Variants of a minibinder against a GNAT family acetyltransferase

The target is an acetyltransferase (GNAT) family protein from Synergistota.

Target sequence: MSLARRTGAFTERELAVLDEVLEDCLLEQEEGYRFEGVTQEGALSGFLIWGRTPMTEKGYDIYWIAVDPALQGKGLGKALMARVEEAAREETRGCILRLETSGREDYRRQRHFYGSCGFVEAGRIRDFYRTGDDLVTYVKFVAPQPKAVDPKGEARGEE

Starting binder sequence: NNAEEQTVFYLYERRAKGRDADGNRVGDFDLVAFHPASGVQLRADLRFTLYPNDRARVEMDFEDGRRVVVDIVMKSVRDLVQAILRAFLALL

Predicted structure:
């Protein structure tokens, strides 16, 4: 039994989409979709799907982030984002995170959330989805981890 | 409590998904699990095997030498996620 259904956090349609996405990420494909989850009091309360952007040195896409509506405002989204950022920064010694969202008014909360995570608007394609619904690109540039001293007593400067 | 009961984890696929000798589907991942309230982070090699009749085995070898094996009925992929959570919480 899914704990998400037990808590009443997601609608049946959202659960069906979640099942398809998780199946793609974990069971079906080699495409390098990556799953991250957060639980609250033993129940899955949010998730994030992400991956390397093909043909880039340090690029990553965030494909989907969702937090249980009943638990929004409790830092779950930021916790998910922080772990992705750390993992990506380590993997490519610094990273560039990218996401796309809607420019519609009813997506303002999502855009504010991205800003709170340090993302900035990098581009906008007017009416991309349809009239009045822009595609908005957000990015975050993350510096490499500060260098550690080499066990031989010499700083490594080749990052 | 709210933030104190959070757990964050992620999975990286270590190699392409495959099949075992009996034709069962298998997956192999790096798991990182983090409990913010305590600051505990555990890393594990995670493998799963999907058997007929919705059965699955999830095996986790944690970096501290502990090994957890969970057999589940997997009606949906979310049951795999729940098995991971249960294993991590049992080790805290």
């Amino acid at each position: 039994m899914s704990l998400a259904r037990r808590t009443g956090a997601f609608t049946e349609r959202e659960l069906a989409v979640l099942d398809e996405v998780l199946e793609d990420c974990l069971l079906e494909q080699e495409e390098g979709y990556r799953f991250e989850g957060v639980t609250q009091e033993g129940a899955l309360s949010g998730f994030l799907i992400w991956g390397r952007t093909p043909m880039t040195e340090k690029g990553y896409d965030i494909y989907w982030i969702a937090v249980d509506p009943a638990l929004q405002g409790k830092g779950l989204g930021k916790a998910l984002m922080a772990r992705v950022e750390e993992a990506a920064r380590e993997e490519t010694r610094g990273c560039i995170l990218r996401l796309e969202t809607s420019g519609r008014e009813d997506y303002r909360r999502q855009r504010h959330f991205y800003g709170s995570c340090g993302f900035v608007e990098a581009g906008r394609i007017r009416d991309f989805y349809r009239t009045g619904d822009d595609l908005v690109t957000y990015v975050k540039f993350v510096a490499p981890q500060p260098k550690a001293v080499d066990p031989k007593g010499e700083a490594r400067g080749e990052e | 409590n709210n933030a104190e009961e959070q757990t964050v984890f992620y999975l990286y696929e270590r190699r392409a998904k495959g099949r075992d000798a009996d034709g069962n589907r298998v997956g192999d991942f790096d798991l990182v699990a983090f409990h913010p309230a305590s600051g505990v982070q555990l890393r594990a090699d995670l493998r799963f095997t999907l058997y007929p009749n919705d059965r699955a085995r999830v095996e986790m070898d944690f970096e501290d030498g502990r090994r957890v094996v969970v057999d589940i009925v997997m009606k949906s992929v979310r049951d795999l996620v729940q098995a991971i959570l249960r294993a991590f919480l049992a080790l805290l």

All structures and changes in binding described here are computed predictions, not measurements.

The first variant makes the change Q82E in the binder's second helix. Gln82 has no contacts to describe, because the starting design cannot be placed reliably on the target. The change is predicted to be neutral, and the start remains the incumbent, the design on which the next variant is built. With Glu82, the binder's position is still uncertain.

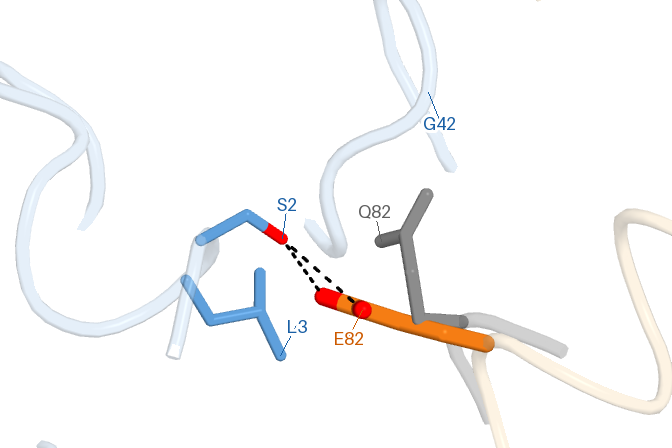
The Q82E site near target Ser2, Leu3 and Gly42, with the old side chain in gray, the new one in orange and target residues in blue. Throughout, dashed lines are the polar contacts of just the one model drawn; the text follows the consensus of the predictions, so the two can differ.

Q6V, in the binder's first helix, is paired with L11I, in its first strand. Neither original residue has a dependable partner. The pair comes out about level in the prediction and is not kept. Val6 rests against target Leu76 and the Ile11 backbone hydrogen-bonds to that of target Phe35, but these contacts bring no clear advantage.

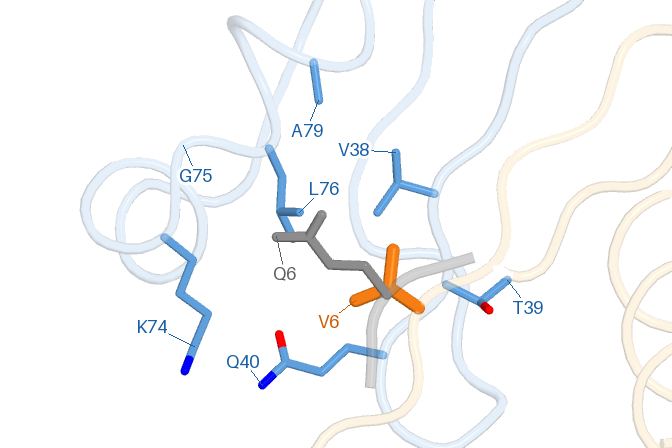
The Q6V change, with target residues including Val38, Gln40 and Leu76.

Y12L replaces Tyr12, a first-strand residue that likewise has no defined contacts, with a smaller aliphatic side chain. The predicted gain is large, and this variant becomes the incumbent. The binder now has a defined position: Leu12 packs against target Leu26 and Phe35, and its backbone hydrogen-bonds to that of Phe35. Leucine probably fits a hydrophobic spot where tyrosine's ring and hydroxyl do not, letting the binder's strand lie close enough to pair with the target's.

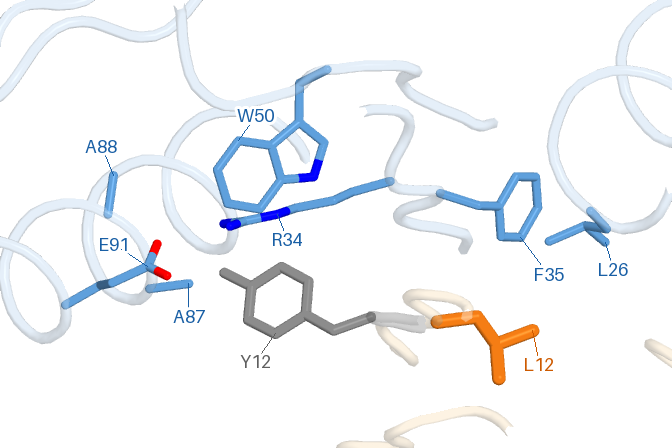
The Y12L change, with target residues including Leu26, Arg34 and Phe35.

T7I alters the loop just before that strand, where the binder's Thr7 both touches and hydrogen-bonds to target Gln40. It is expected to make little difference, so threonine stays. Ile7 still leans on Gln40 but has no hydroxyl for the hydrogen bond, and the binder's Tyr10 loses contact with target Phe35. Neither lost interaction seems essential.

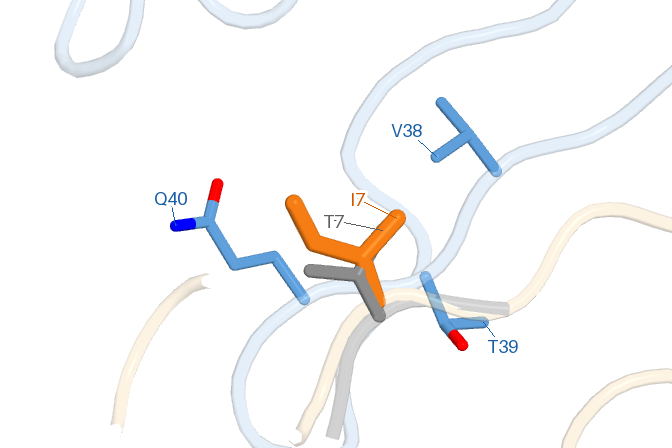
The T7I change beside target Val38, Thr39 and Gln40.

Q82I returns to the binder's Gln82, which now hydrogen-bonds to the backbone of target Gly42. The result is computed to be neutral, and the incumbent stands. Ile82 sits against target Ala43 instead, suggesting an even trade of a polar contact for a small hydrophobic one.

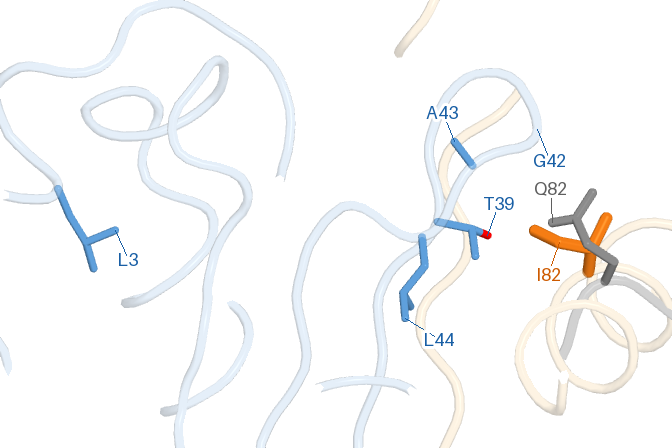
The Q82I change, with target residues including Gly42, Ala43 and Leu44.

F9D and F34D turn two binder phenylalanines into aspartates. Phe9, in the first strand, lies among target Val38, Ala79, Leu80 and Arg83, while Phe34, in the second strand, also rests on Arg83. Together the changes are predicted to destabilize the complex severely, and both are discarded. The binder can no longer be placed with confidence. Aspartate might seem a natural partner for arginine, but this patch is largely nonpolar, and burying a short, charged side chain there would probably be costly. The loss cannot be assigned to either change alone.

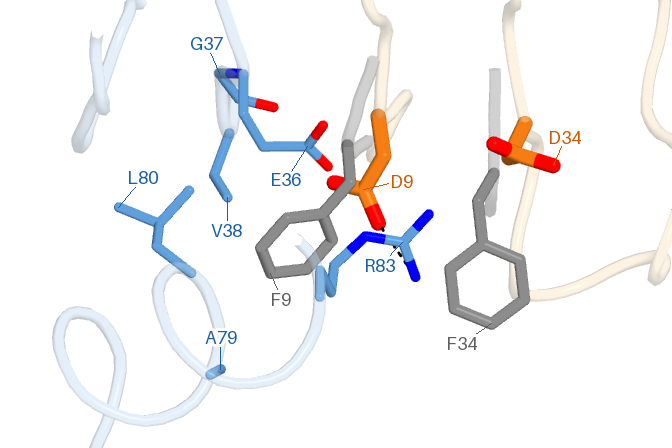
The F9D and F34D changes, with target residues including Val38, Ala79, Leu80 and Arg83.

L11K puts a positive charge in the first strand, where the binder's Leu11 packs against target Trp50. It comes out behind in the prediction and is dropped. Lys11 only grazes target Phe35, Glu36 and Ala87. Elsewhere, the binder's Gln41 loses its hydrogen bond to target Arg83, while the binder's Arg14 gains one to the backbone of target Leu27. Lysine appears to give up leucine's packing without finding a firm partner in return.

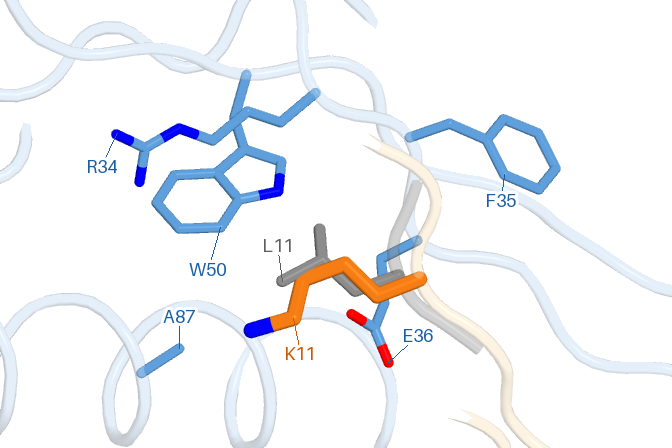
The L11K change, with target residues including Phe35, Glu36, Trp50 and Ala87.

Q6R lengthens and charges the binder's Gln6, which rests against target Glu41. The prediction is essentially unchanged, and glutamine is retained. Arg6 merely brushes target Thr39, Gln40 and Glu41 and forms no salt bridge. Opposite charges placed near one another do not necessarily pair.

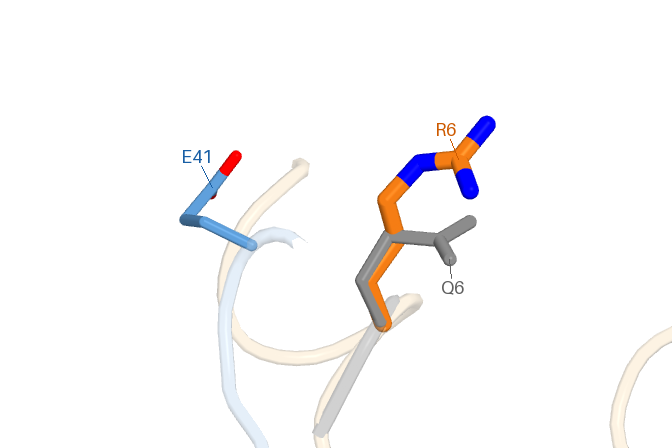
The Q6R change beside target Glu41.

F9L and Y10E alter neighbors in the binder's first strand. Phe9 occupies the patch formed by target Val38, Ala79, Leu80 and Arg83. Tyr10 lies across target Phe35, Gly37 and Thr39 and shares a backbone hydrogen bond with Gly37. The combination is computed to be strongly unfavorable and is not carried forward. Once again the binder has no reliable placement. Leucine may fill the patch less well than a phenyl ring, or glutamate may sit poorly against an uncharged surface. This variant cannot separate the two possibilities.

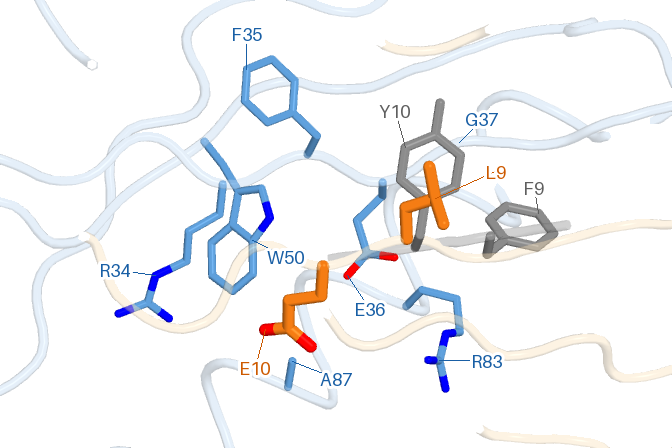
The Y10E and F9L changes, with target residues including Phe35, Glu36, Gly37 and Arg83.

L11R exchanges the binder's Leu11, still against target Trp50, for arginine. It is predicted to stabilize the complex and gives a new incumbent. Arg11 lies along target Glu36, forms a salt bridge with it and hydrogen-bonds to the backbone of target Arg83, despite that residue's nearby positive charge. Since lysine is predicted to hurt here, charge alone is not the explanation. Arginine's longer reach and broad guanidinium group probably allow interactions that lysine misses, enough to repay the lost leucine contact.

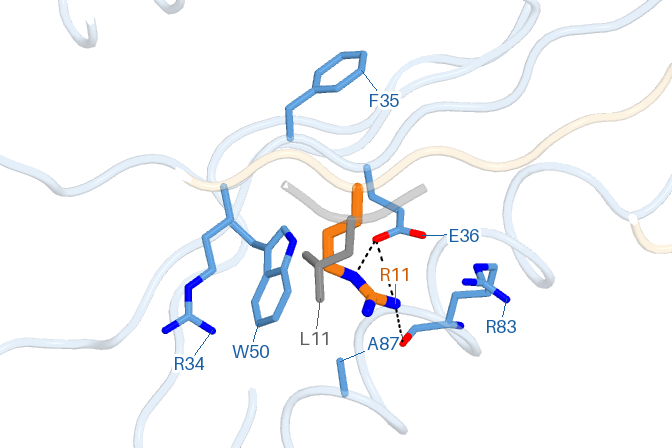
The L11R change, with target residues including Glu36, Trp50 and Arg83.

R25K swaps one basic residue for another in the binder's second strand, where Arg25 has only a glancing contact with target Leu27. There is no clear predicted gain or loss, so arginine remains. Lys25 forms a salt bridge with target Glu28, while the binder's Arg14 loses a hydrogen bond to the backbone of target Glu30. These effects may cancel, or both may be small.

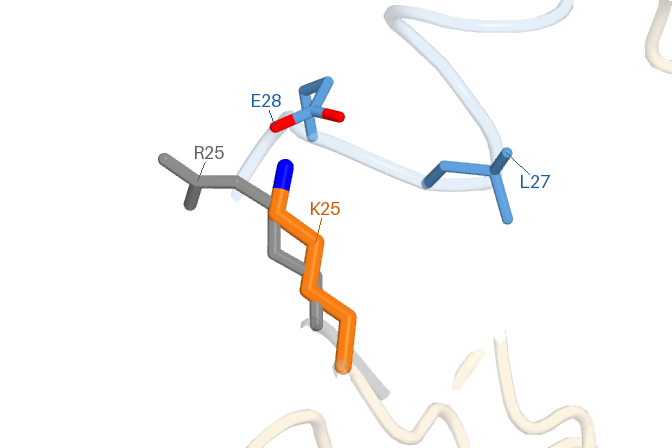
The R25K change beside target Leu27 and Glu28.

Y10V and G27F remove a ring from the binder's first strand and add one to its second. In the incumbent, Tyr10 touches target Thr39 and pairs through its backbone with target Gly37, while the binder's Gly27 has no consistent contact. The variant comes out far ahead in the prediction, and both changes join the incumbent.

Val10 keeps the backbone hydrogen bond, and Phe27 packs against target Leu27. Other binder residues gain contacts too: the Val8 backbone with target Thr39, Ser76 with target Asp19, and Val77 with target Leu27. Meanwhile the binder's Gln6, Arg14 and Arg78 lose contacts with target Glu41, Glu30 and Leu15, respectively. Valine favors strand geometry and may steady the pairing, while phenylalanine covers hydrophobic surface that glycine cannot reach. Neither change is tested alone, so the credit belongs to the pair.

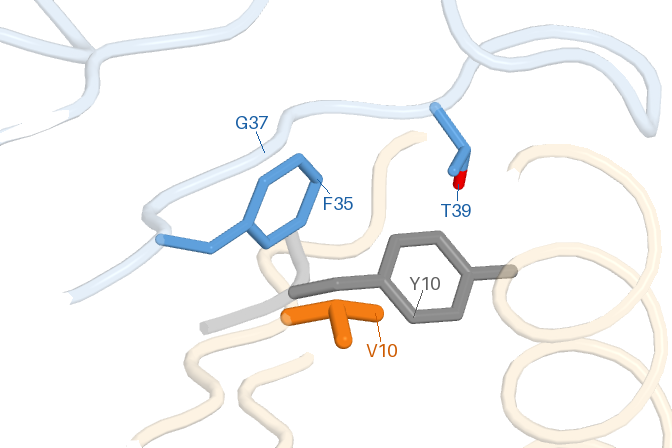
The Y10V change beside target Phe35, Gly37 and Thr39.

V77M places a longer side chain in the binder's second helix, where Val77 meets Leu22, Glu23 and Leu27 of a target helix. It is expected neither to help nor to hurt appreciably, and valine stays. Met77 keeps those partners and also reaches target Leu26. The extra contact may be offset by the cost of holding a flexible side chain still.

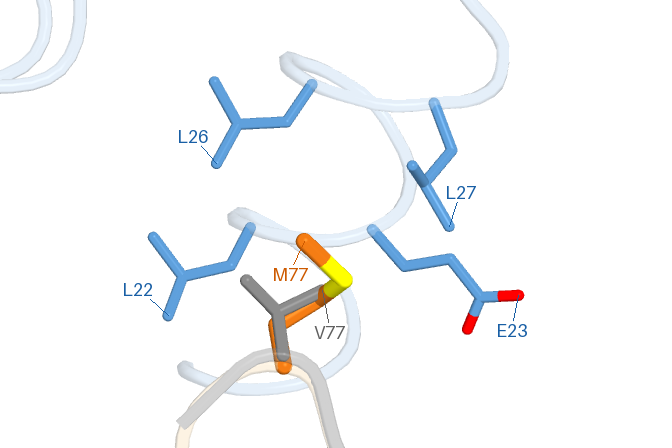
The V77M change among target Leu22, Glu23, Leu26 and Leu27.

V8Q introduces a polar side chain at the binder's Val8, whose backbone hydrogen-bonds to target Thr39. The computed outcome is about even, and the change is not adopted. Gln8 preserves the backbone bonding and adds a side-chain hydrogen bond to Thr39, while the binder's Gln6 gains packing and a backbone hydrogen bond with target Glu41. What matters here is probably the backbone pairing, which both residues supply.

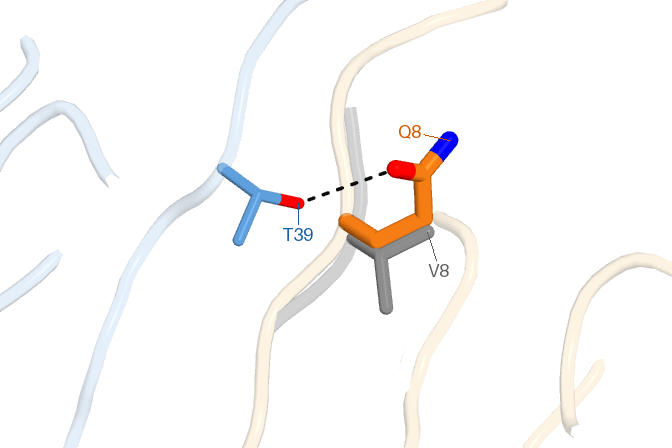
The V8Q change beside target Thr39.

A3S adds a hydroxyl to Ala3, which sits in the binder's first helix and scarcely reaches target Gln40. The change is predicted to be neutral, leaving the incumbent in place. Ser3 makes no persistent contact, consistent with a position at the fringe of the interface.

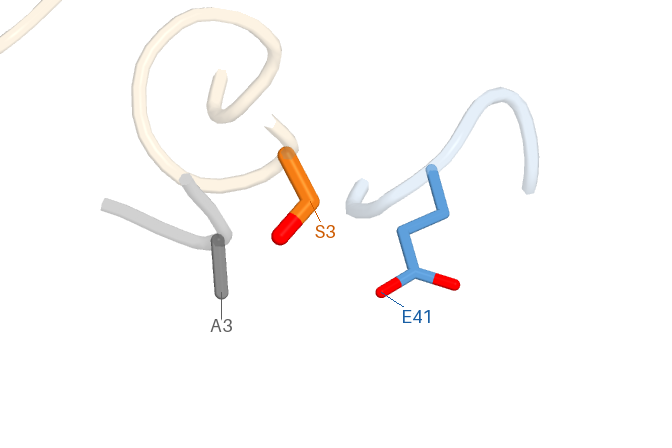
The A3S change, shown with target Glu41.

K17E reverses the charge of the binder's Lys17, a first-strand residue that hydrogen-bonds to the backbone of target Glu28. It comes out roughly level in the prediction, and lysine is kept. Glu17 only skims target Leu27, while the binder's Arg25 gains a hydrogen bond to that leucine's backbone. The lysine's bond appears dispensable or easily replaced.

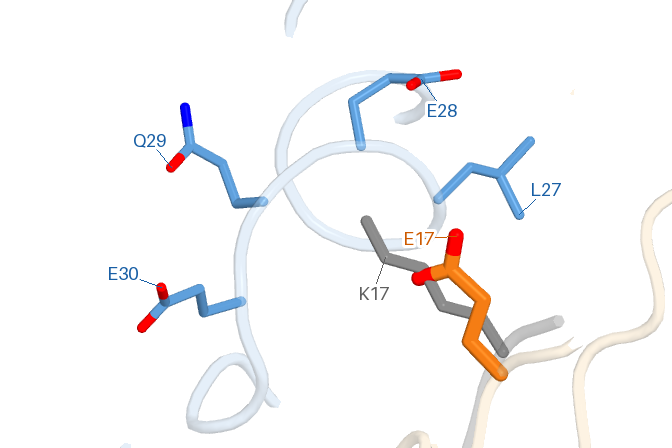
The K17E change near target Leu27, Glu28, Gln29 and Glu30.

The best design overall carries Y10V, L11R, Y12L and G27F. It comes out far ahead of the start in the prediction, and its interface is modelled with confidence.

Final binder sequence: NNAEEQTVFVRLERRAKGRDADGNRVFDFDLVAFHPASGVQLRADLRFTLYPNDRARVEMDFEDGRRVVVDIVMKSVRDLVQAILRAFLALL

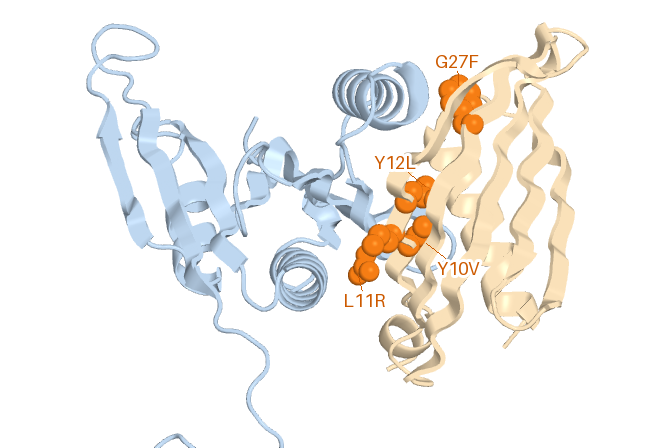
The whole final complex, with the target in pale blue, the binder in pale orange and the side chains that differ from the start as orange spheres.

Against this target, the predictions favor a binder strand that pairs with a target strand, with the backbones of binder residues 8, 10 and 12 bonded to target Thr39, Gly37 and Phe35. Along that strand they favor leucine over tyrosine at position 12, against target Phe35, and arginine at position 11, reaching target Glu36. Phenylalanine at position 9 covers the patch around target Val38, Leu80 and Arg83 and looks worth keeping, although it is never changed alone. Valine at position 10 is favored together with phenylalanine at position 27, which meets target Leu27. The same target helix accepts either valine or methionine at binder position 77.

The predictions argue against tyrosine at binder position 12, lysine at 11, aspartates at 9 and 34 together, and leucine at 9 combined with glutamate at 10. They are largely indifferent to the changes tried at positions 3, 6, 7, 8, 17, 25 and 82, even those that add a hydrogen bond or salt bridge. What they favor most is a paired backbone flanked by hydrophobic side chains of suitable size.